# Notebook: a three-residue-deep look at a minibinder on HutX

The target was HutX, a heme utilization carrier protein from Enterobacteriaceae that works in the cytosol; the chain used may be one domain of it. The binder was a 66-residue minibinder, mostly helical, with a short tail after its fourth helix.

Target sequence: MMEKSLQEFLHSEPDCILEHVARHYQTTLLEVVRQLPGSKMIAGTHFDEVWQEVTTWGRVLLLIHTEDVILECSIALPPGFYSHGYFNLQGKEQVSGHIKAGHCCNIAFIERKFMAMDAATILFFNAAGSAMLKIFVARDDRHQLIPQQLAAFRALRQTLAQ

Starting binder sequence: MEELEIILSRFFEDEKSRRLARRMVKAIEDDDEEEQEEILRYLKKRNSSAYYAVKYYLKYGYMPNY

In silico complex, binder last:
């Protein structure tokens, strides 16, 4: 066997770009994250619990990453309410929108080095194994993870991924 | 200076970062894919984080803020 398995690659390349790995191995981002060392996966039915908790963290980085767009939003995560089959964001002038929260099948917590920096990320996966969106613990002006948010991230992960 | 030099300075001393950035910029300007790949192979061997940072920048034109 001349090529590393996905699992072997992820162990040997801990700072790799996960979307590029998924494309290379012709698999989903969900599958890549499942094999990522230290990842924790929970059912998407926890969407409300996770979202509500993150609304209390202050400024986070919300990421939409598709084949066509990478959109980074440094914001306080807005609360939402259900109406007409959507989780409707109440972000006023900063951010608003509609999420089909019922499409979320899995939620993952990952903590890894990324470009030599610590990173802590929550990923919301649809049934196709694509990330609907990601939330990153924010960084201070010295590019370090905000300790309060990191602690809250770890506490949430421990509570939900028993 | 160039965004690429700034990126590389996170992983290498200033002079090496400047030299590698100039080399990569010239390779891009000359549309020299073989030289670009050679530089990437060097980065991968020396510092995998630098390799992935530069690869990201070459694909998207900026560094992530996360």
């Amino acid at each position: 066997m001349m090529e590393k398995s996905l699992q072997e690659f992820l162990h040997s390349e801990p700072d790799c770009i996960l979307e590029h790995v998924a494309r290379h191995y012709q698999t989903t981002l969900l599958e890549v994250v499942r094999q990522l060392p230290g990842s924790k996966m929970i059912a998407g039915t926890h969407f409300d619990e996770v979202w509500q908790e993150v609304t209390t963290w202050g400024r986070v980085l919300l990421l939409i990453h598709t084949e066509d767009v990478i959109l980074e939003c440094s914001i306080a995560l807005p609360p939402g309410f259900y109406s007409h089959g959507y989780f409707n964001l109440q972000g006023k002038e900063q951010v608003s929108g509609h999420i089909k929260a019922g499409h979320c099948c899995n939620i993952a917590f990952i903590e890894r080095k990324f470009m030599a920096m610590d990173a802590a990320t929550i990923l919301f996966f649809n049934a196709a194994g694509s990330a609907m969106l990601k939330i990153f613990v924010a960084r201070d002006d010295r590019h370090q993870l905000i300790p309060q948010q990191l602690a809250a991230f770890r506490a949430l992960r421990q509570t939900l991924a028993q | 200076m160039e965004e690429l030099e700034i990126i590389l300075s996170r992983f290498f001393e200033d002079e090496k970062s400047r030299r590698l950035a100039r080399r990569m910029v010239k390779a891009i300007e000359d549309d020299d894919e073989e030289e670009q790949e050679e530089i990437l192979r060097y980065l991968k061997k020396r510092n995998s984080s630098a390799y992935y940072a530069v690869k990201y920048y070459l694909k998207y034109g900026y560094m992530p803020n996360y």

Every structure and every effect on binding described here was computed, by scoring interfaces in predicted structures, and nothing was measured in a laboratory.

The site on the target combined several surfaces. A loop carried Glu13, Pro14, Asp15, Cys16 and Ile17, and was therefore partly acidic. Next to it, helices offered His20 and the positively charged Arg23. Strands supplied a greasier area with Leu61, Leu63, Ile70, Phe114 and Phe136, bordered by Glu72, and a further loop held Met115 and Ala116. No reliable arrangement of the starting binder on this site was predicted, so its contacts could not be listed.

## Helix 4: Tyr52, Ser49 and the tyrosines beyond

The first candidate carried Y52D, in the binder's helix 4. The old tyrosine's contacts were unknown. When Y52D was introduced into the parent sequence, binding to the target was predicted to be weakened, and the parent was kept. The new pose was unreliable too. Aspartate gives up the aromatic ring and adds a negative charge, which probably suits a partly acidic site poorly.

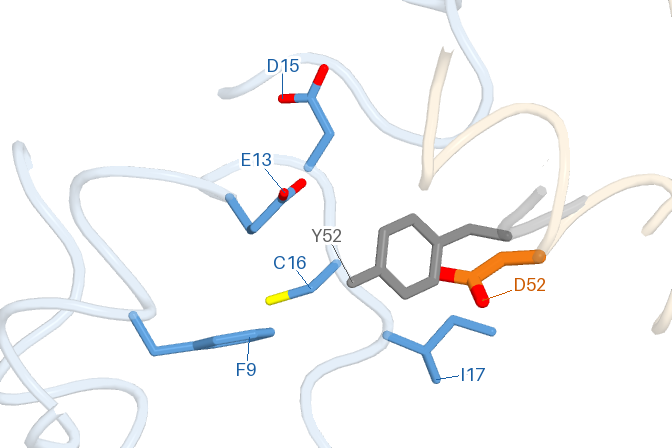
Close-up of Y52D, with the old side chain in gray, the new one in orange and the target's Phe9, Glu13, Asp15, Cys16 and Ile17 in blue. Throughout, dashed lines are the polar contacts of just the one model drawn; some don't hold up in repeat predictions, and the text doesn't count them.

The next candidate placed serine at the same position, Y52S, again with no trustworthy contacts for the tyrosine. Y52S was likely a setback, and the parent sequence stayed. No dependable contacts emerged. Serine keeps a hydroxyl but loses the ring, so the missing bulk may be what mattered.

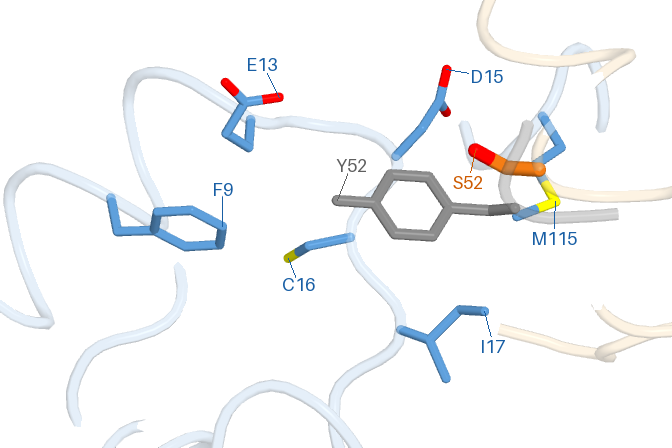
Close-up of Y52S, with the target's Phe9, Glu13, Asp15, Cys16, Ile17 and Met115.

One helical turn earlier, S49H replaced a small polar residue whose contacts were likewise unknown. Binding with S49H was predicted to worsen, and the change was dropped. The pose remained uncertain; histidine's larger side chain may have been hard to fit there.

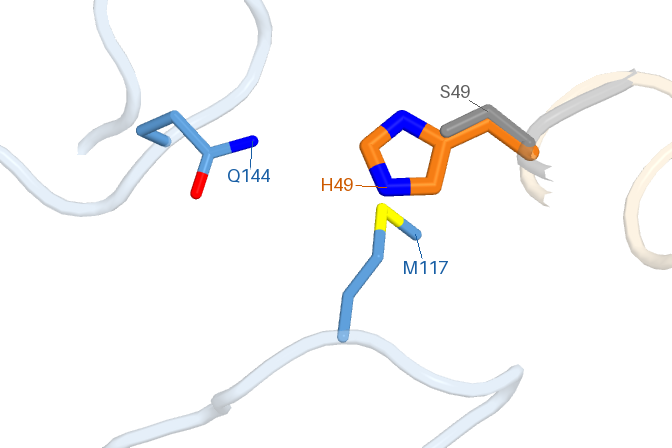
Close-up of S49H, with the old binder laid onto the new pose and the target's Met117 and Gln144 drawn.

Three changes then came together: Y56G + Y60R + Y62E, the first two in helix 4 and the third in the loop after it. None of the tyrosines had reliable contacts on record. When the trio was introduced into the parent sequence, binding was predicted to be weakened, so the parent stood. No clear contacts appeared. Three aromatic rings were lost at once, a plausible cause, but the blame could not be divided among them.

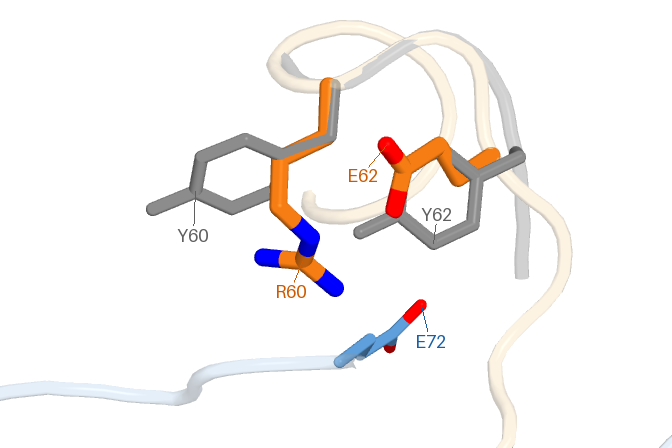
Close-up of Y60R and Y62E, with the old binder laid onto the new pose and the target's Glu72 drawn.

## Helix 1 and the far part of helix 4

R10F exchanged a charged residue of helix 1 for an aromatic one; what Arg10 touched was unknown. R10F was likely a setback, and it was not kept. With no reliable pose before or after, the contacts did not explain why, though the loss of a positive charge is one possibility.

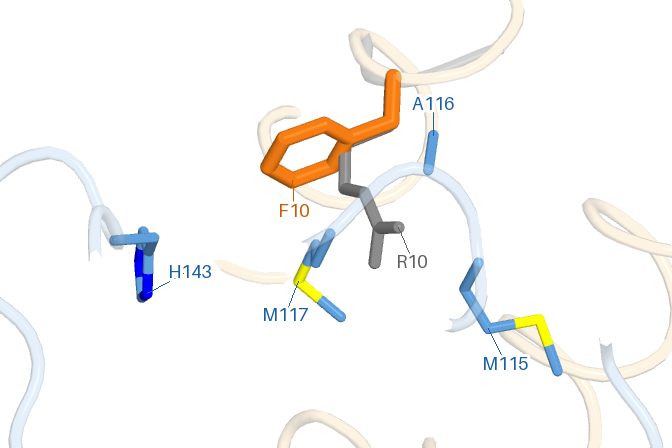
Close-up of R10F, with the old binder laid onto the new pose and the target's Met115, Ala116, Met117 and His143 drawn.

K59E reversed a charge in helix 4, at a lysine whose contacts were also unknown. Binding with K59E was predicted to improve, and this candidate became the parent sequence. A confident pose now appeared, in which the binder's Glu59 packed against the target's His20 and formed a salt bridge with Arg23. Opposite charges attract, whereas the old lysine would have faced Arg23 with a like charge.

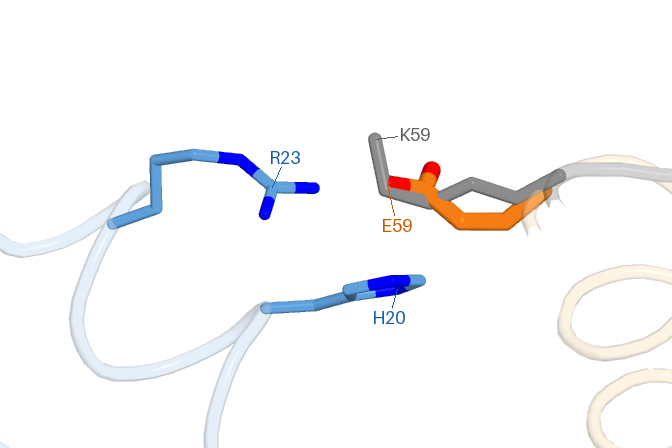
Close-up of K59E, with the target's His20 and Arg23.

F11H changed a helix 1 phenylalanine that made only slight contact with the target's Met115 and Ala116. When F11H was introduced into the parent sequence, binding was predicted to be weakened, and Phe11 was retained. His11 packed against Ala116, but the binder's Arg10 lost its hydrogen bond to the backbone of Met115. Histidine is also more polar than phenylalanine, which may be a poor match for these nonpolar neighbors.

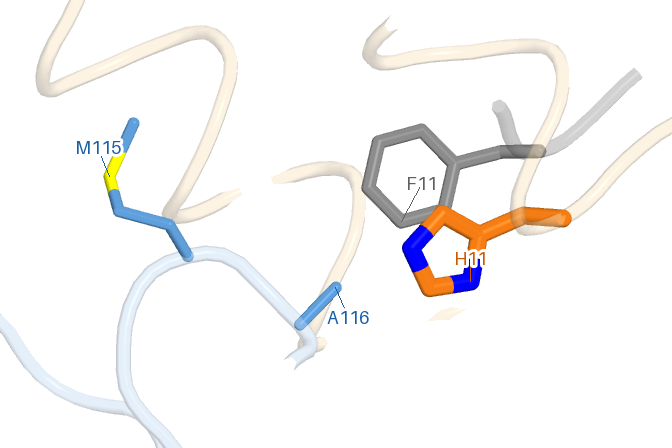
Close-up of F11H, with the target's Met115 and Ala116.

## Helix 4 over the loop and strands

With a confident pose in hand, Tyr52 could be described: it hydrogen-bonded to the target's Glu13 and packed against Glu13, Asp15, Cys16 and Ile17. The candidate was Y52H. Y52H was likely a large setback, and the parent sequence was unchanged. The confident pose disappeared. Histidine keeps an aromatic ring, but a smaller and more polar one without the tyrosine hydroxyl, which may explain the loss.

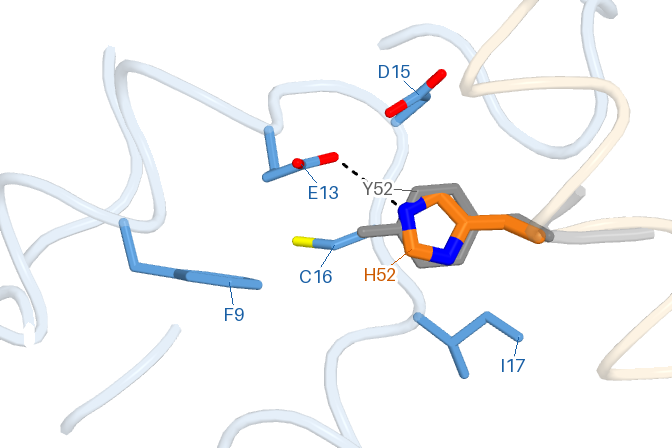
Close-up of Y52H, with the target's Phe9, Glu13, Asp15, Cys16 and Ile17.

F12L + R22Q + S49A came next. Phe12 and Arg22 had no steady contact with the target, while Ser49 hydrogen-bonded to Asp15 and packed against Ala116. Binding with the three changes was predicted to hold, and the parent was kept. Ala49 packed on Asp15 without the hydrogen bond, and Arg10 lost its bond to the Met115 backbone, while Phe11 gained packing on Ala116. These gains and losses may have offset one another.

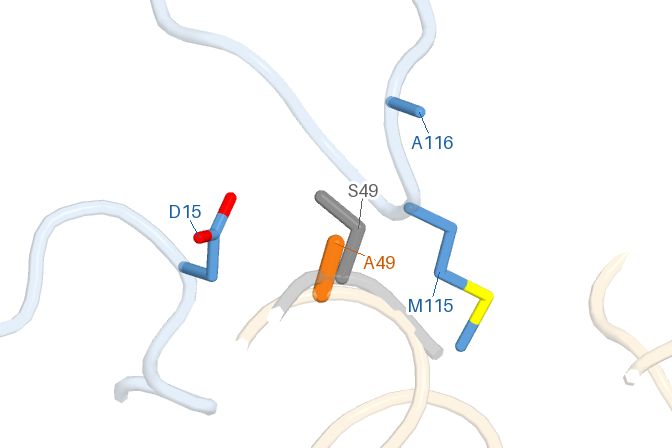
Close-up of S49A, with the target's Asp15, Met115 and Ala116.

Y60T removed a helix 4 ring that packed against the target's Ile70. When Y60T was introduced into the parent sequence, binding was predicted to be greatly weakened, so Tyr60 stayed. No confident pose survived. Threonine is much smaller and probably could not cover Ile70 as the ring did.

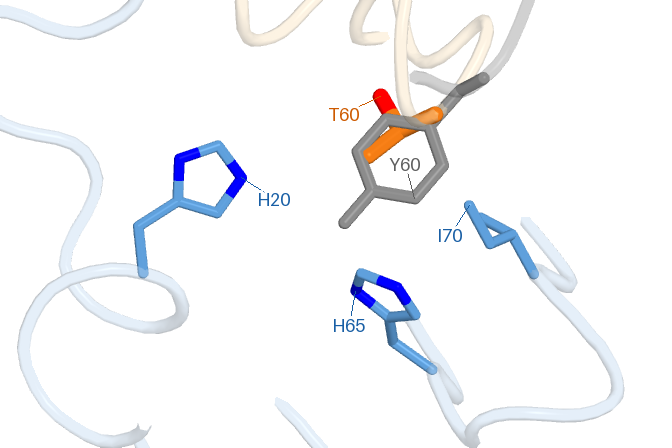
Close-up of Y60T, with the target's His20, His65 and Ile70.

Y52F was the narrowest test of Tyr52, since it removed only the hydroxyl, the group that hydrogen-bonded to Glu13. Y52F was likely a setback, and tyrosine remained. The confident pose was lost again, which suggests that the ring alone was not enough.

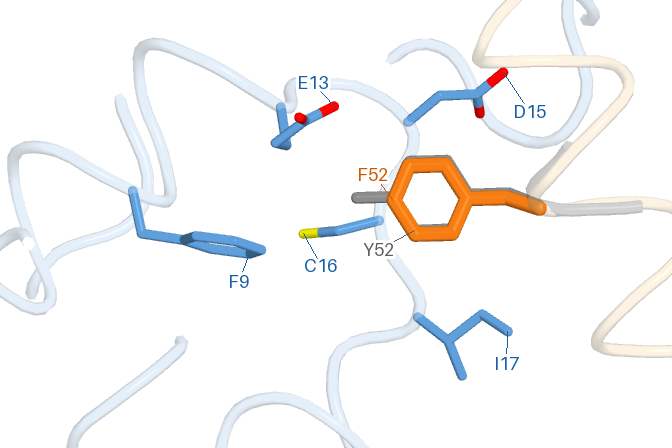
Close-up of Y52F, with the target's Phe9, Glu13, Asp15, Cys16 and Ile17.

S48R + K55M + N65R altered two helix 4 positions and one in the tail. Ser48 lightly touched Glu13 and Asp15; Lys55 lightly touched Ile17 and His20; Asn65 bonded to Glu72 through both its backbone and its side chain. Binding with the three changes was predicted to improve, and they were carried forward together. Arg48 formed a salt bridge with Asp15, packed on Glu13 and hydrogen-bonded to the backbone of Ser12. Met55 touched what Lys55 had. Arg65 kept the backbone bond and packed on Glu72. Nearby, Ser49 swapped its bond to Asp15 for one to the Ala116 backbone, while Pro64 lost packing on Phe114 and Tyr66 on Glu72. The new positive charge beside acidic residues is a likely contributor, but the three were never separated.

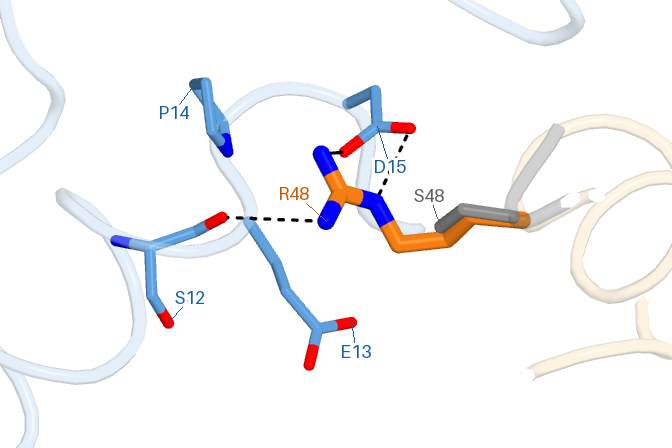
Close-up of S48R, with the target's Ser12, Glu13, Pro14 and Asp15.

## Helix 3, the start of helix 4 and Phe11

L43I swapped one greasy residue for another in helix 3, where Leu43 had no steady contact with the target. When L43I was introduced into the parent sequence, binding was predicted to be improved, and the change was carried forward. Ile43 made no steady contact either, so the interface did not explain the gain; an effect within the binder itself is possible.

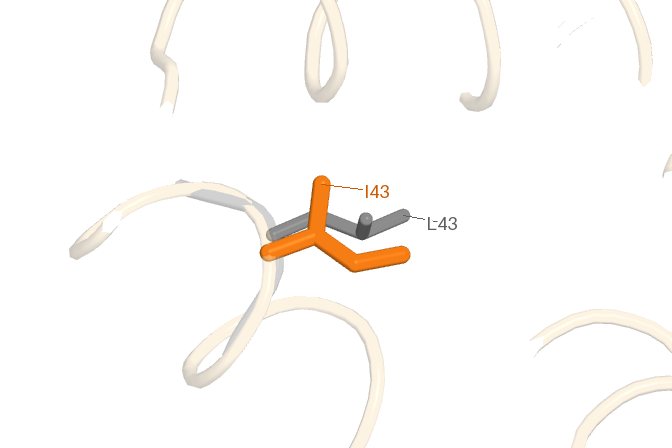
Close-up of L43I, with no target residue close enough to be drawn.

S49P returned to Ser49, which now packed on Met115 and Ala116 and hydrogen-bonded to the Ala116 backbone. S49P was likely an improvement, and it joined the parent sequence. Pro49 kept the packing but lost the side-chain bond, and Arg10 lost its bond to the Met115 backbone. The contact list alone would not have suggested a gain; proline's nonpolar character may suit these neighbors.

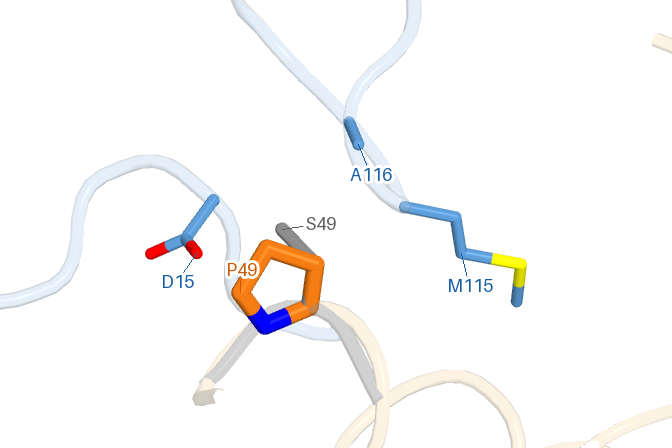
Close-up of S49P, with the target's Asp15, Met115 and Ala116.

F11L + R18K + K44H spanned three helices. Phe11 lightly touched Met115 and Ala116, Arg18 had no steady contact, and Lys44 formed a salt bridge with Glu13. Binding with the three changes was predicted to hold, and the parent was retained. Leu11 kept the light contacts, and His44 replaced the salt bridge with a hydrogen bond and packing on Glu13, perhaps a fair exchange.

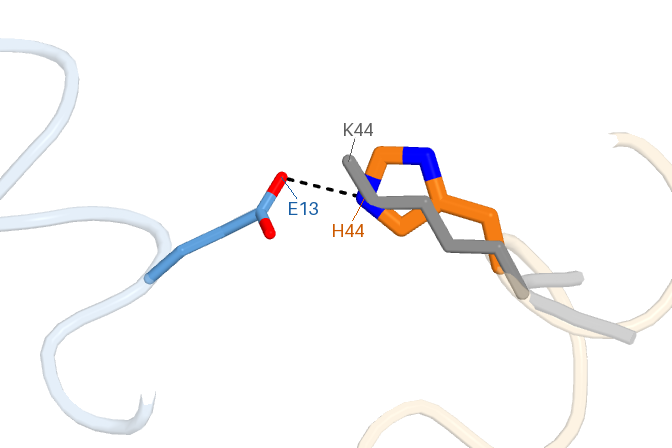
Close-up of K44H, with the target's Glu13.

## Helix 1 behind the contact surface

I6A trimmed a residue with no steady contact with the target. When I6A was introduced into the parent sequence, binding was predicted to be left essentially unchanged, and Ile6 was kept. Ala6 made no steady contact either, which fits a position of little consequence to the interface.

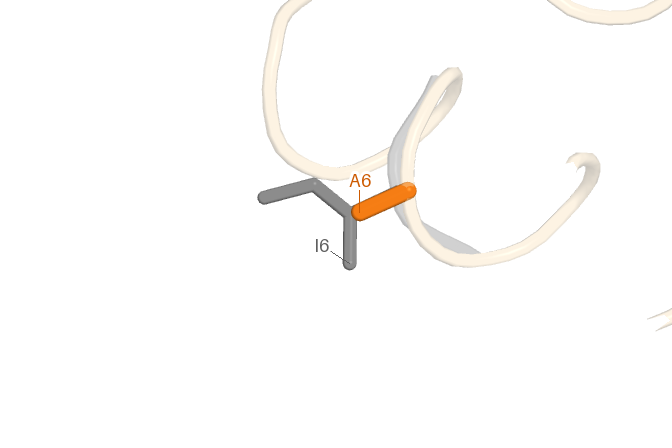
Close-up of I6A, with no target residue close enough to be drawn.

I7T altered the neighboring residue, also without steady contact. I7T was likely a large setback, and it was rejected. Phe11 actually gained packing on Met115 and Ala116, so the contacts did not account for the loss. Threonine is more polar than isoleucine, and may have disturbed the binder's own packing.

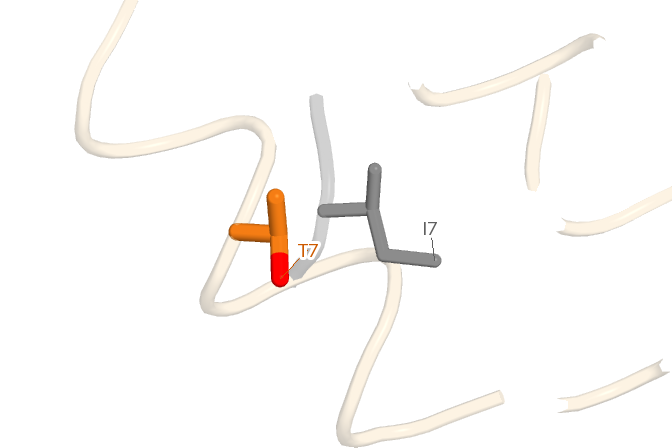
Close-up of I7T, with no target residue close enough to be drawn.

F11L then appeared alone, at the phenylalanine lightly touching Met115 and Ala116. Binding with F11L was predicted to worsen, and Phe11 stayed. Leu11 kept those light contacts, but Lys44 lost its salt bridge with Glu13, a likely part of the cost.

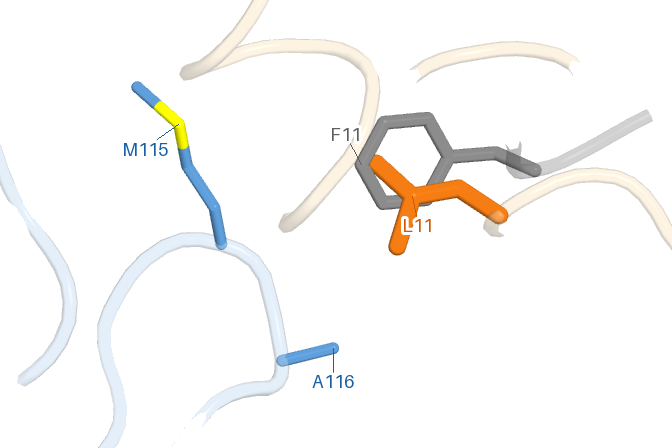
Close-up of F11L, with the target's Met115 and Ala116.

The best design overall was therefore the parent sequence left by S49P, carrying K59E, S48R, K55M, N65R, L43I and S49P. It was predicted to bind far better than the start, through a confident interface.

Final binder sequence: MEELEIILSRFFEDEKSRRLARRMVKAIEDDDEEEQEEILRYIKKRNRPAYYAVMYYLEYGYMPRY

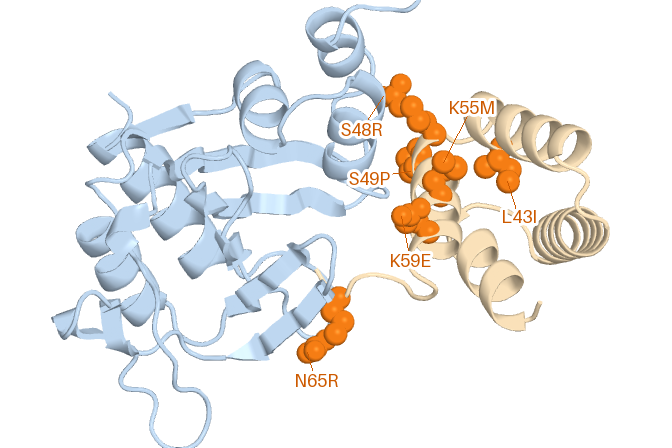
The whole final complex, with the target in pale blue, the binder in pale orange and the side chains that differ from the start as orange spheres.

## What this target wants from a binder

The predictions favor helix 4 as the main contact surface. Position 52 wants tyrosine, with both ring and hydroxyl: aspartate, serine, histidine and phenylalanine all fared worse. Position 60 wants a large aromatic over Ile70; threonine was very costly, and arginine was tried only in a losing group. Position 59 wants a negative charge for Arg23, not lysine.

Near the acidic loop, positive charge looks useful. Arg48 pairs with Asp15, though its gain was shared with Met55 and Arg65, and Lys44 pairs with Glu13, though histidine was tolerated there in a group. Position 49 favors something compact: proline helped, alanine held within a group, and histidine hurt.

The tail, untested at Tyr66, places that ring against Leu61, Leu63, Phe114 and Phe136, a greasy area that should suit it. Phe11 is best kept, since histidine and leucine alone both hurt, although leucine passed within a group. Beyond direct contacts, Ile7 should not be made polar, while Ile6 appears more forgiving. The things to avoid are lost aromatic rings at 52 and 60, and like charges facing the target's own.